# Editing a nanobody against a DUF2188 protein

The target is a DUF2188 domain-containing protein from Phyllobacteriaceae, possibly a single domain of it.

Target sequence: MPTVYDKRQDPEGLWEVYDSESDEAVVVDGLPLSGLDESEADEAIEKLNRGELTSDNIPETARSGWPPTKDGL

The site spans a helix, a strand residue and several loops, mixing acidic and hydrophobic side chains.

Starting nanobody: QLQLVESGGGLVQAGGSMRLSCAASRNSVFLAAGWHRQAPGKQRELVAKIVLDVIIYADSVKGRFTISRDNTKNTVYLQMNSLKVEDTAVYYCAALRVVSREDYWGQGTQVTVSS

Predicted starting complex, target first:
Amino acid sequence: MPTVYDKRQDPEGLWEVYDSESDEAVVVDGLPLSGLDESEADEAIEKLNRGELTSDNIPETARSGWPPTKDGL
Amino acid sequence: QLQLVESGGGLVQAGGSMRLSCAASRNSVFLAAGWHRQAPGKQRELVAKIVLDVIIYADSVKGRFTISRDNTKNTVYLQMNSLKVEDTAVYYCAALRVVSREDYWGQGTQVTVSS
Repeated sequence: MPTVYDKRQDPEGLWEVYDSESDEAVVVDGLPLSGLDESEADEAIEKLNRGELTSDNIPETARSGWPPTKDGL
Repeated sequence: QLQLVESGGGLVQAGGSMRLSCAASRNSVFLAAGWHRQAPGKQRELVAKIVLDVIIYADSVKGRFTISRDNTKNTVYLQMNSLKVEDTAVYYCAALRVVSREDYWGQGTQVTVSS
């Protein structure tokens, strides 16, 4: 059964991505996807539909010593 | 495009205090944020980072610097106390956006500690 993600505005006009079946905010890396601008909410929905974002408790980057930039600049 | 903007740097006497701020130009969700610094002729080094609720400091600043974030302002702070001449550097904030999975860096703010 496909999960349906949608977006909704808060009273300040920022966006939250939620699961329309549960009516709960989507949580990624332990963070609710709330307080976003509209373009980021749209990006999040696209990535969730494609499986590029998933609900996880602890992100790998937190344990791997972020930020892992090559040039350090 | 999202940009990180540092502020609060400047000149301070050794033993003094200073607070740096880093604000995002657009509303976003950040998994992580932190501060790095680069002194002239040296490599950029980690100063402090906060990942979710986990905070890590470089040994050279433990007990003197405090990183914090204000969720209502989408802003990260570095409180620097007991400053030493060796703390003189350009300080950069960095952040990891949850949705893009990309790192963002500020332009840097100069901190100069005079003896």

Numbering runs sequentially along each chain rather than by an antibody scheme. Initially, the binder's CDR1 meets target Leu14, Leu31, Leu36 and Asp37, CDR3 lies against the helix around target Glu40, and several binder residues gather around target Trp66. Every structure and binding outcome here comes from computation, not measurement. Each design is compared with the baseline, the best design so far.

## S28H

Is binding lost with S28H?

Prediction: Yes, binding declines. Binder Ser28 in CDR1 hydrogen-bonds to target Glu40, and with histidine the nanobody cannot be placed reliably. The ring may be too bulky for a spot that suits a small hydroxyl. Serine stays.

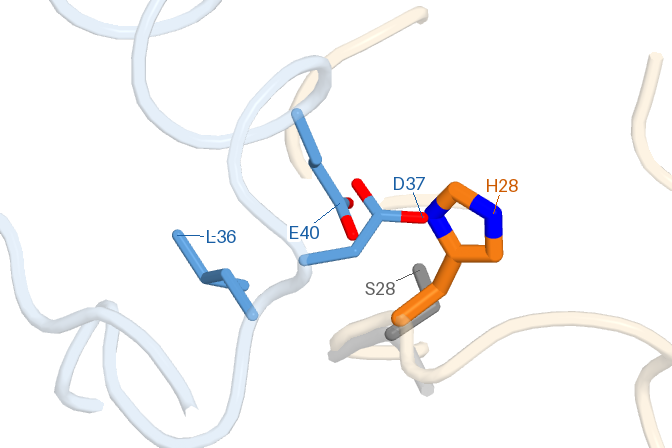
S28H, with the old side chain in gray, the new in orange, and target Leu36, Asp37 and Glu40 in blue. In every panel, a dashed line is a polar contact in that particular model; a bond that most other predictions lack is treated as absent in the text.

## A33I, V54R and R97D

True or false: relative to the baseline, A33I, V54R and R97D together would favor binding.

Prediction: False; they would strongly disfavor it. Binder Ala33 grazes target Trp66, binder Val54 has no steady partner, and binder Arg97 forms a salt bridge with target Glu40. The edited complex is uncertain. Replacing that bridge with two facing acids is a plausible cause, but no edit is isolated, and all are dropped.

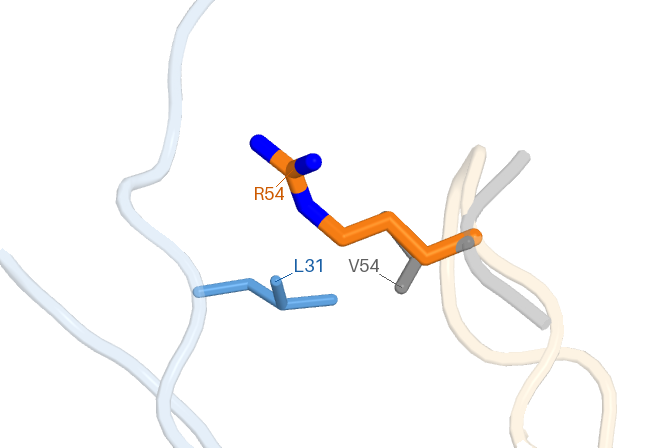
V54R and target Leu31, with the old binder laid onto the new pose.

## V99E

Should V99E be avoided?

Prediction: Yes, binding drops sharply. Binder Val99 in CDR3 rests against target Glu40, Glu43 and Ala44, and its backbone hydrogen-bonds to target Lys47. Glutamate yields no dependable arrangement, probably because it brings a negative charge between two others. The baseline stands.

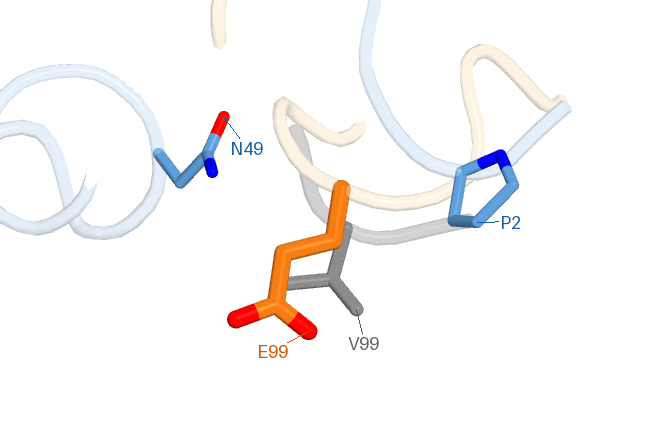
V99E with target Pro2 and Asn49, the old binder overlaid on the new pose.

## N27K

Would the nanobody bind better or worse after N27K?

Prediction: Worse, apparently. Binder Asn27 in CDR1 sits against target Leu14, while lysine's contacts are uncertain. A positive charge might seem welcome on an acidic target, but this position may need a compact amide. Asparagine stays.

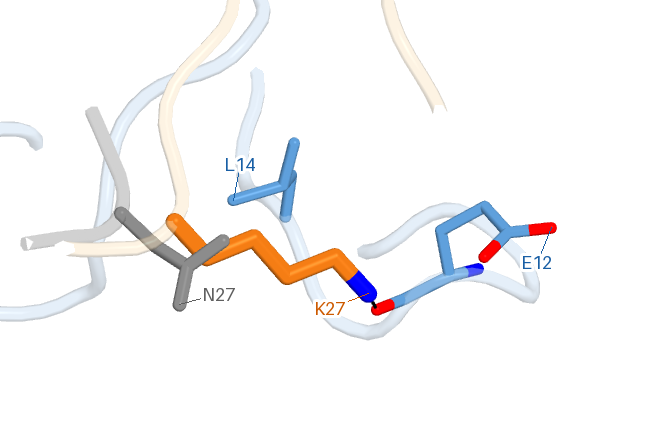
N27K with target Glu12 and Leu14, the old binder superimposed on the new pose.

## F30K

Does F30K cost the nanobody binding?

Prediction: Yes, binding weakens. Binder Phe30 in CDR1 only brushes target Leu31, and the lysine design has no trustworthy placement. So light a contact explains little, though the ring might support the loop's shape. The edit is dropped.

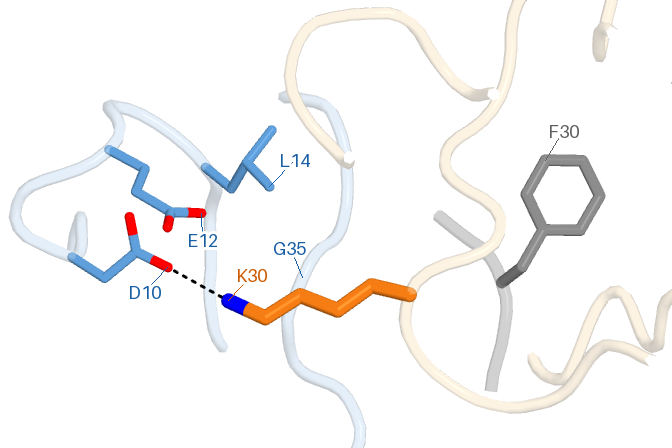
F30K with target Asp10, Glu12, Leu14 and Gly35, the old binder laid onto the new pose.

## S100R

True or false: S100R would improve on the baseline.

Prediction: False; it would disfavor binding. Binder Ser100 in CDR3 lightly touches target Glu43 and Lys47, and arginine leaves the docking unclear. Although it could pair with the glutamate, its bulk or repulsion from the lysine may matter more. Serine remains.

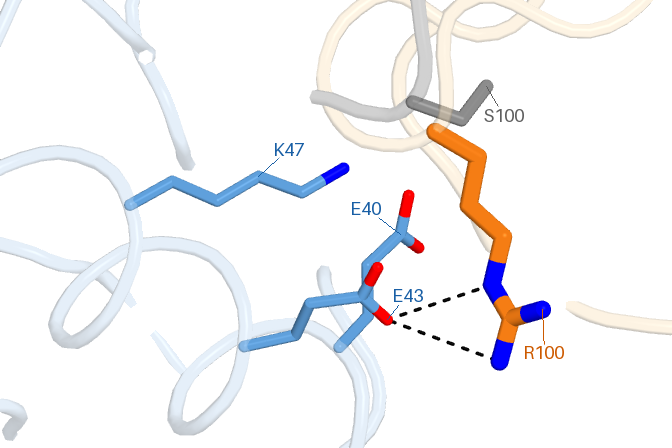
S100R with target Glu40, Glu43 and Lys47.

## F30D

Is F30D an edit to avoid?

Prediction: Yes, binding falls steeply. The marginal contact between binder Phe30 and target Leu31 gives way to an uncertain complex. Aspartate fares worse than lysine, perhaps because it is shorter, or because it adds negative charge near an acidic target. The baseline is unchanged.

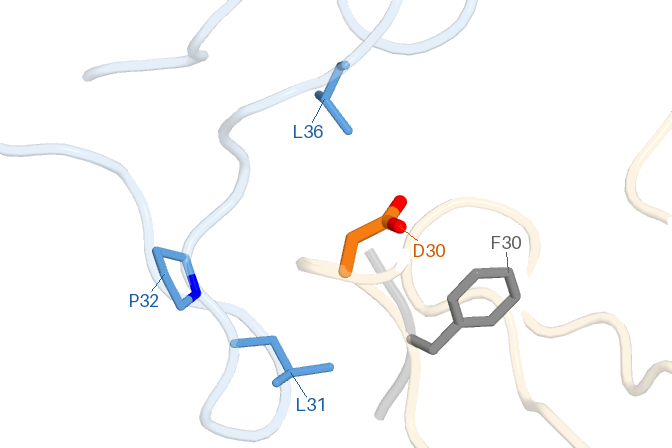
F30D with target Leu31, Pro32 and Leu36.

## L31D

Would binding be better or worse after L31D?

Prediction: Much worse. The binder's Leu31 in CDR1 nestles against the target's Asp29, Leu31 and Pro59. With aspartate, no convincing fit emerges. It likely sacrifices hydrophobic packing while repelling target Asp29, and leucine is retained.

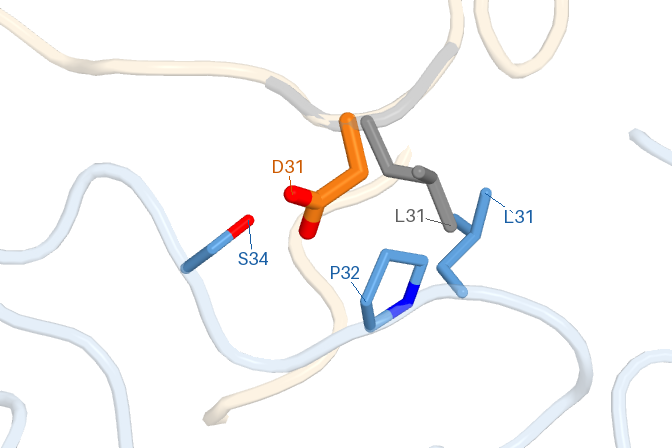
Binder edit L31D with target Leu31, Pro32 and Ser34, the old binder overlaid on the new pose.

## F30S

Is binding lost with F30S?

Prediction: Yes, it declines greatly. The binder loses the ring that skims target Leu31, and its placement becomes doubtful. Serine is uncharged, so charge alone cannot explain this position. All three replacements suggest that CDR1 needs hydrophobic bulk here, which lysine's long carbon chain may partly supply. Phenylalanine stays.

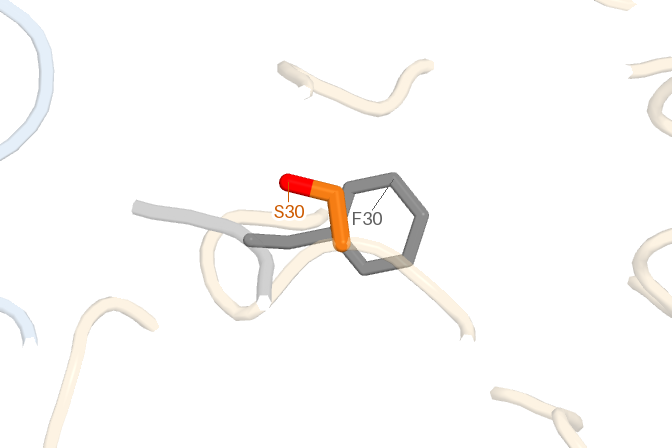
F30S, with no target residue close enough to draw.

## V99I

True or false: relative to the baseline, V99I would favor binding.

Prediction: True, and by a wide margin. Binder Ile99 keeps valine's contacts with target Glu40, Glu43, Ala44 and Lys47, and also reaches target Leu36. The extra carbon probably fills hydrophobic space beside the helix, which charged glutamate would suit poorly.

CDR1 adjusts too. Binder Arg26 trades its salt bridge with target Asp37 for packing against target Glu40, while binder Asn27 gains contact with target Leu36 and a backbone-to-backbone hydrogen bond with target Asp37. This design becomes the baseline.

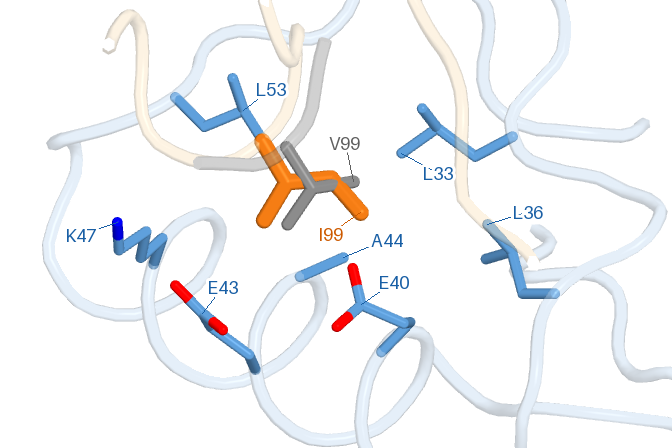
V99I with target Leu33, Leu36, Glu40, Glu43, Ala44, Lys47 and Leu53.

## V54D

Should V54D be avoided?

Prediction: Not necessarily; it is about neutral. Neither valine nor aspartate at this CDR2 position holds a steady target contact. A salt bridge between binder Arg44 and target Asp71 disappears at little apparent cost. The edit is not carried forward from this design.

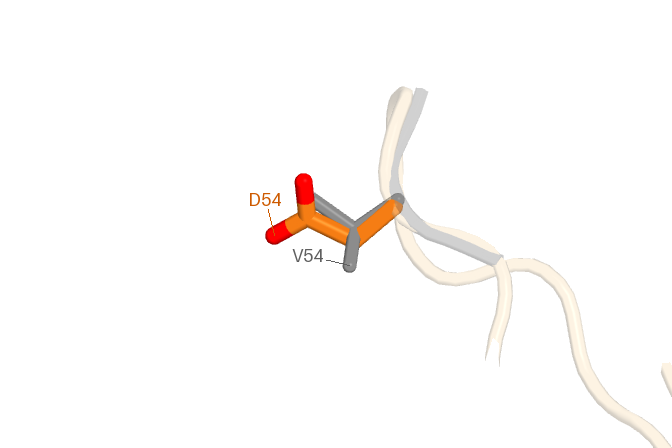
V54D, with the old binder laid onto the new pose and no target residue near enough to draw.

## R26H, L52N and L96F

Would the nanobody bind better or worse after R26H, L52N and L96F?

Prediction: Far worse. In the baseline, binder Arg26, Leu52 and Leu96 lean on target Glu40, Leu31 and Trp66, respectively. With all three CDRs edited at once, there is no reliable pose, and the loss cannot be assigned to one edit. The set is discarded.

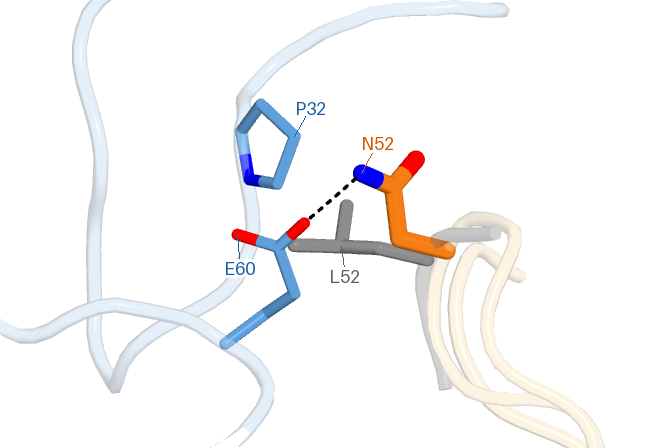
L52N with target Pro32 and Glu60, the old binder superimposed on the new pose.

## R26H, A33M and V54D

Is binding lost with R26H, A33M and V54D?

Prediction: No, it is gained. Where binder Arg26 packs against target Glu40, histidine only skims target Asp37, Ser39 and Glu40. Binder Met33 grazes target Trp66 as alanine does, and binder Asp54 has no steady partner. Binder Lys49 and Asp103 lose their hydrogen bonds to target Trp66, and binder Arg44 loses its bridge to target Asp71.

These contacts do not explain the gain. V54D alone is predicted to be neutral, which hints at the other edits without separating them. All three join V99I in the baseline.

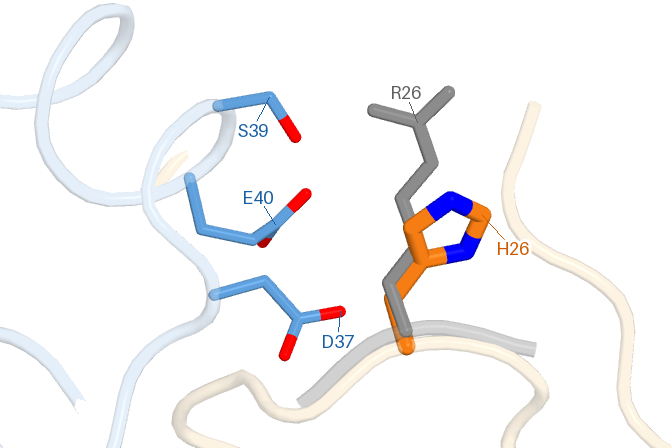
R26H with target Asp37, Ser39 and Glu40.

## S28R, S100T and D103Y

True or false: S28R, S100T and D103Y together would favor binding.

Prediction: False; they would weaken it greatly. Binder Ser28 packs against and hydrogen-bonds to target Glu40, whereas binder Ser100 and Asp103 merely brush target Lys47 and Trp66, respectively. The new contacts are uncertain. Crowding at binder position 28 would agree with S28H, but the other edits may contribute. None is kept.

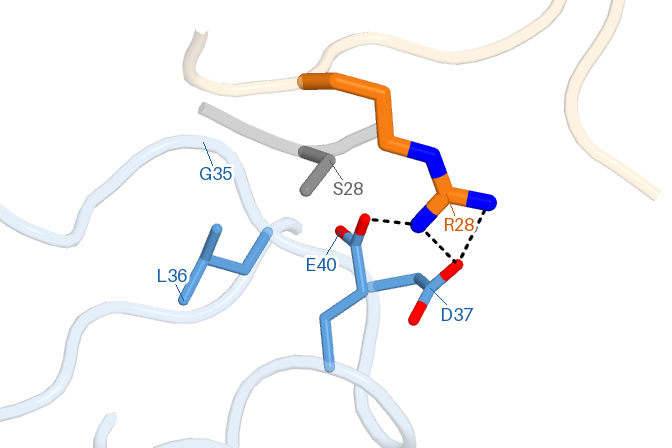
S28R with target Gly35, Leu36, Asp37 and Glu40.

## E102T

Should we steer clear of E102T?

Prediction: Yes, binding drops a long way. Neither glutamate nor threonine at this CDR3 position steadily touches the target, and the only contact lost is between binder Leu31 and target Ala62. That hardly explains so large a change, though an effect on loop shape is possible. Glutamate stays.

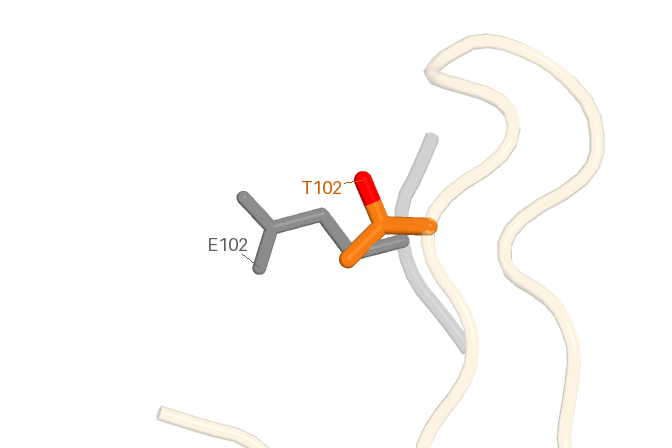
E102T, with the old binder overlaid on the new pose and no target residue close enough to draw.

## L52N

Would binding be better or worse after L52N alone?

Prediction: Neither, it should be similar. Binder Leu52 in CDR2 presses against target Leu31, which asparagine only just reaches, and binder Val51 loses contact with target Ala62. This packing seems dispensable in the present baseline, which nevertheless keeps leucine.

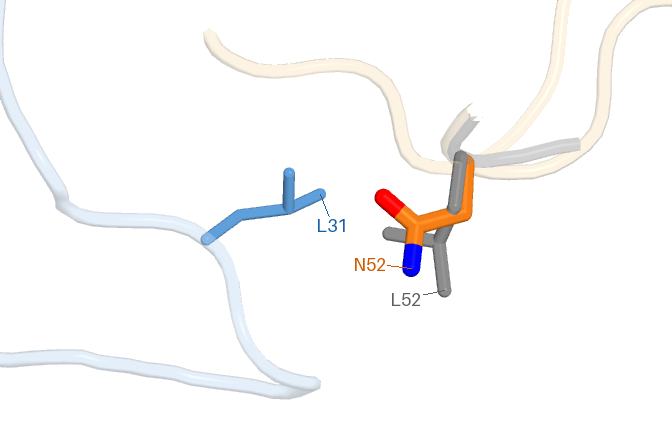
L52N and target Leu31, with the old binder laid onto the new pose.

## L96F

Is binding lost with L96F alone?

Prediction: No, it improves. Binder Leu96 in CDR3 lightly touches target Ala62 and Trp66, while phenylalanine grazes target Asp29 instead. Binder Leu31 and Val51 lose contact with target Ala62, and binder Ile99 loses its backbone hydrogen bond to target Lys47. The contacts leave the gain unexplained, although the ring may help brace CDR3. The edit is kept.

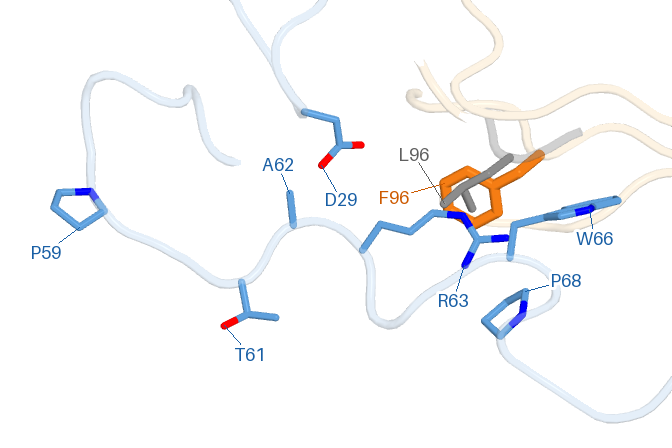
L96F with target Asp29, Pro59, Thr61, Ala62, Arg63, Trp66 and Pro68.

## What this target wants from a binder

The best design carries R26H, A33M, V54D, L96F and V99I. Its interface is confidently modelled, and it is predicted to bind far better than the starting nanobody.

Final sequence: QLQLVESGGGLVQAGGSMRLSCAASHNSVFLAMGWHRQAPGKQRELVAKIVLDDIIYADSVKGRFTISRDNTKNTVYLQMNSLKVEDTAVYYCAAFRVISREDYWGQGTQVTVSS

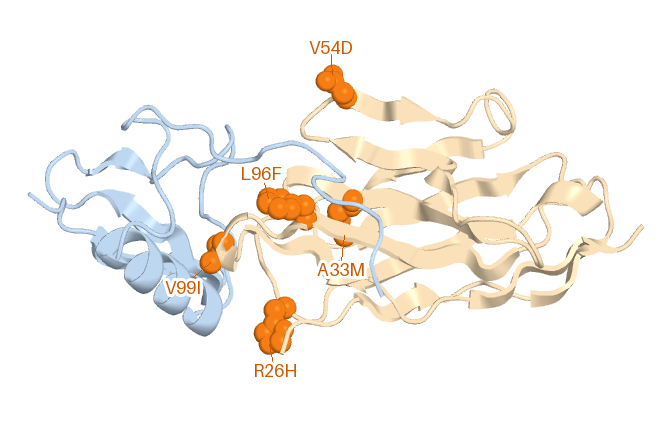
The final complex, with the target pale blue, the binder pale orange and the side chains that differ from the start as orange spheres.

The predictions favor hydrophobic packing flanked by polar partners for the target's acids. The clearest preference is isoleucine at binder position 99, against target Leu36, Glu40, Glu43 and Ala44. Binder Val29 and Leu31 cover target Leu31, while binder Val98 meets target Val28. Binder Arg97 forms salt bridges with target Glu40 and Glu43, and binder Arg101 with target Asp29, though neither arginine is tested alone.

In CDR1, the predictions favor compact polar residues at binder Asn27 and Ser28, which hydrogen-bond to target Asp37 and Glu40, respectively. They also favor binder Phe30, Phe96 and Glu102, despite little or no direct contact. Binder His26 and Met33 are supported only as part of a group.

They disfavor acids at binder positions 31 and 99, polar replacements for binder Phe30, and long positive side chains at binder positions 27 and 100, however acidic the target looks. Combinations also call for care: R26H and L96F both belong to the best design, yet with L52N on an earlier baseline they give much weaker predicted binding.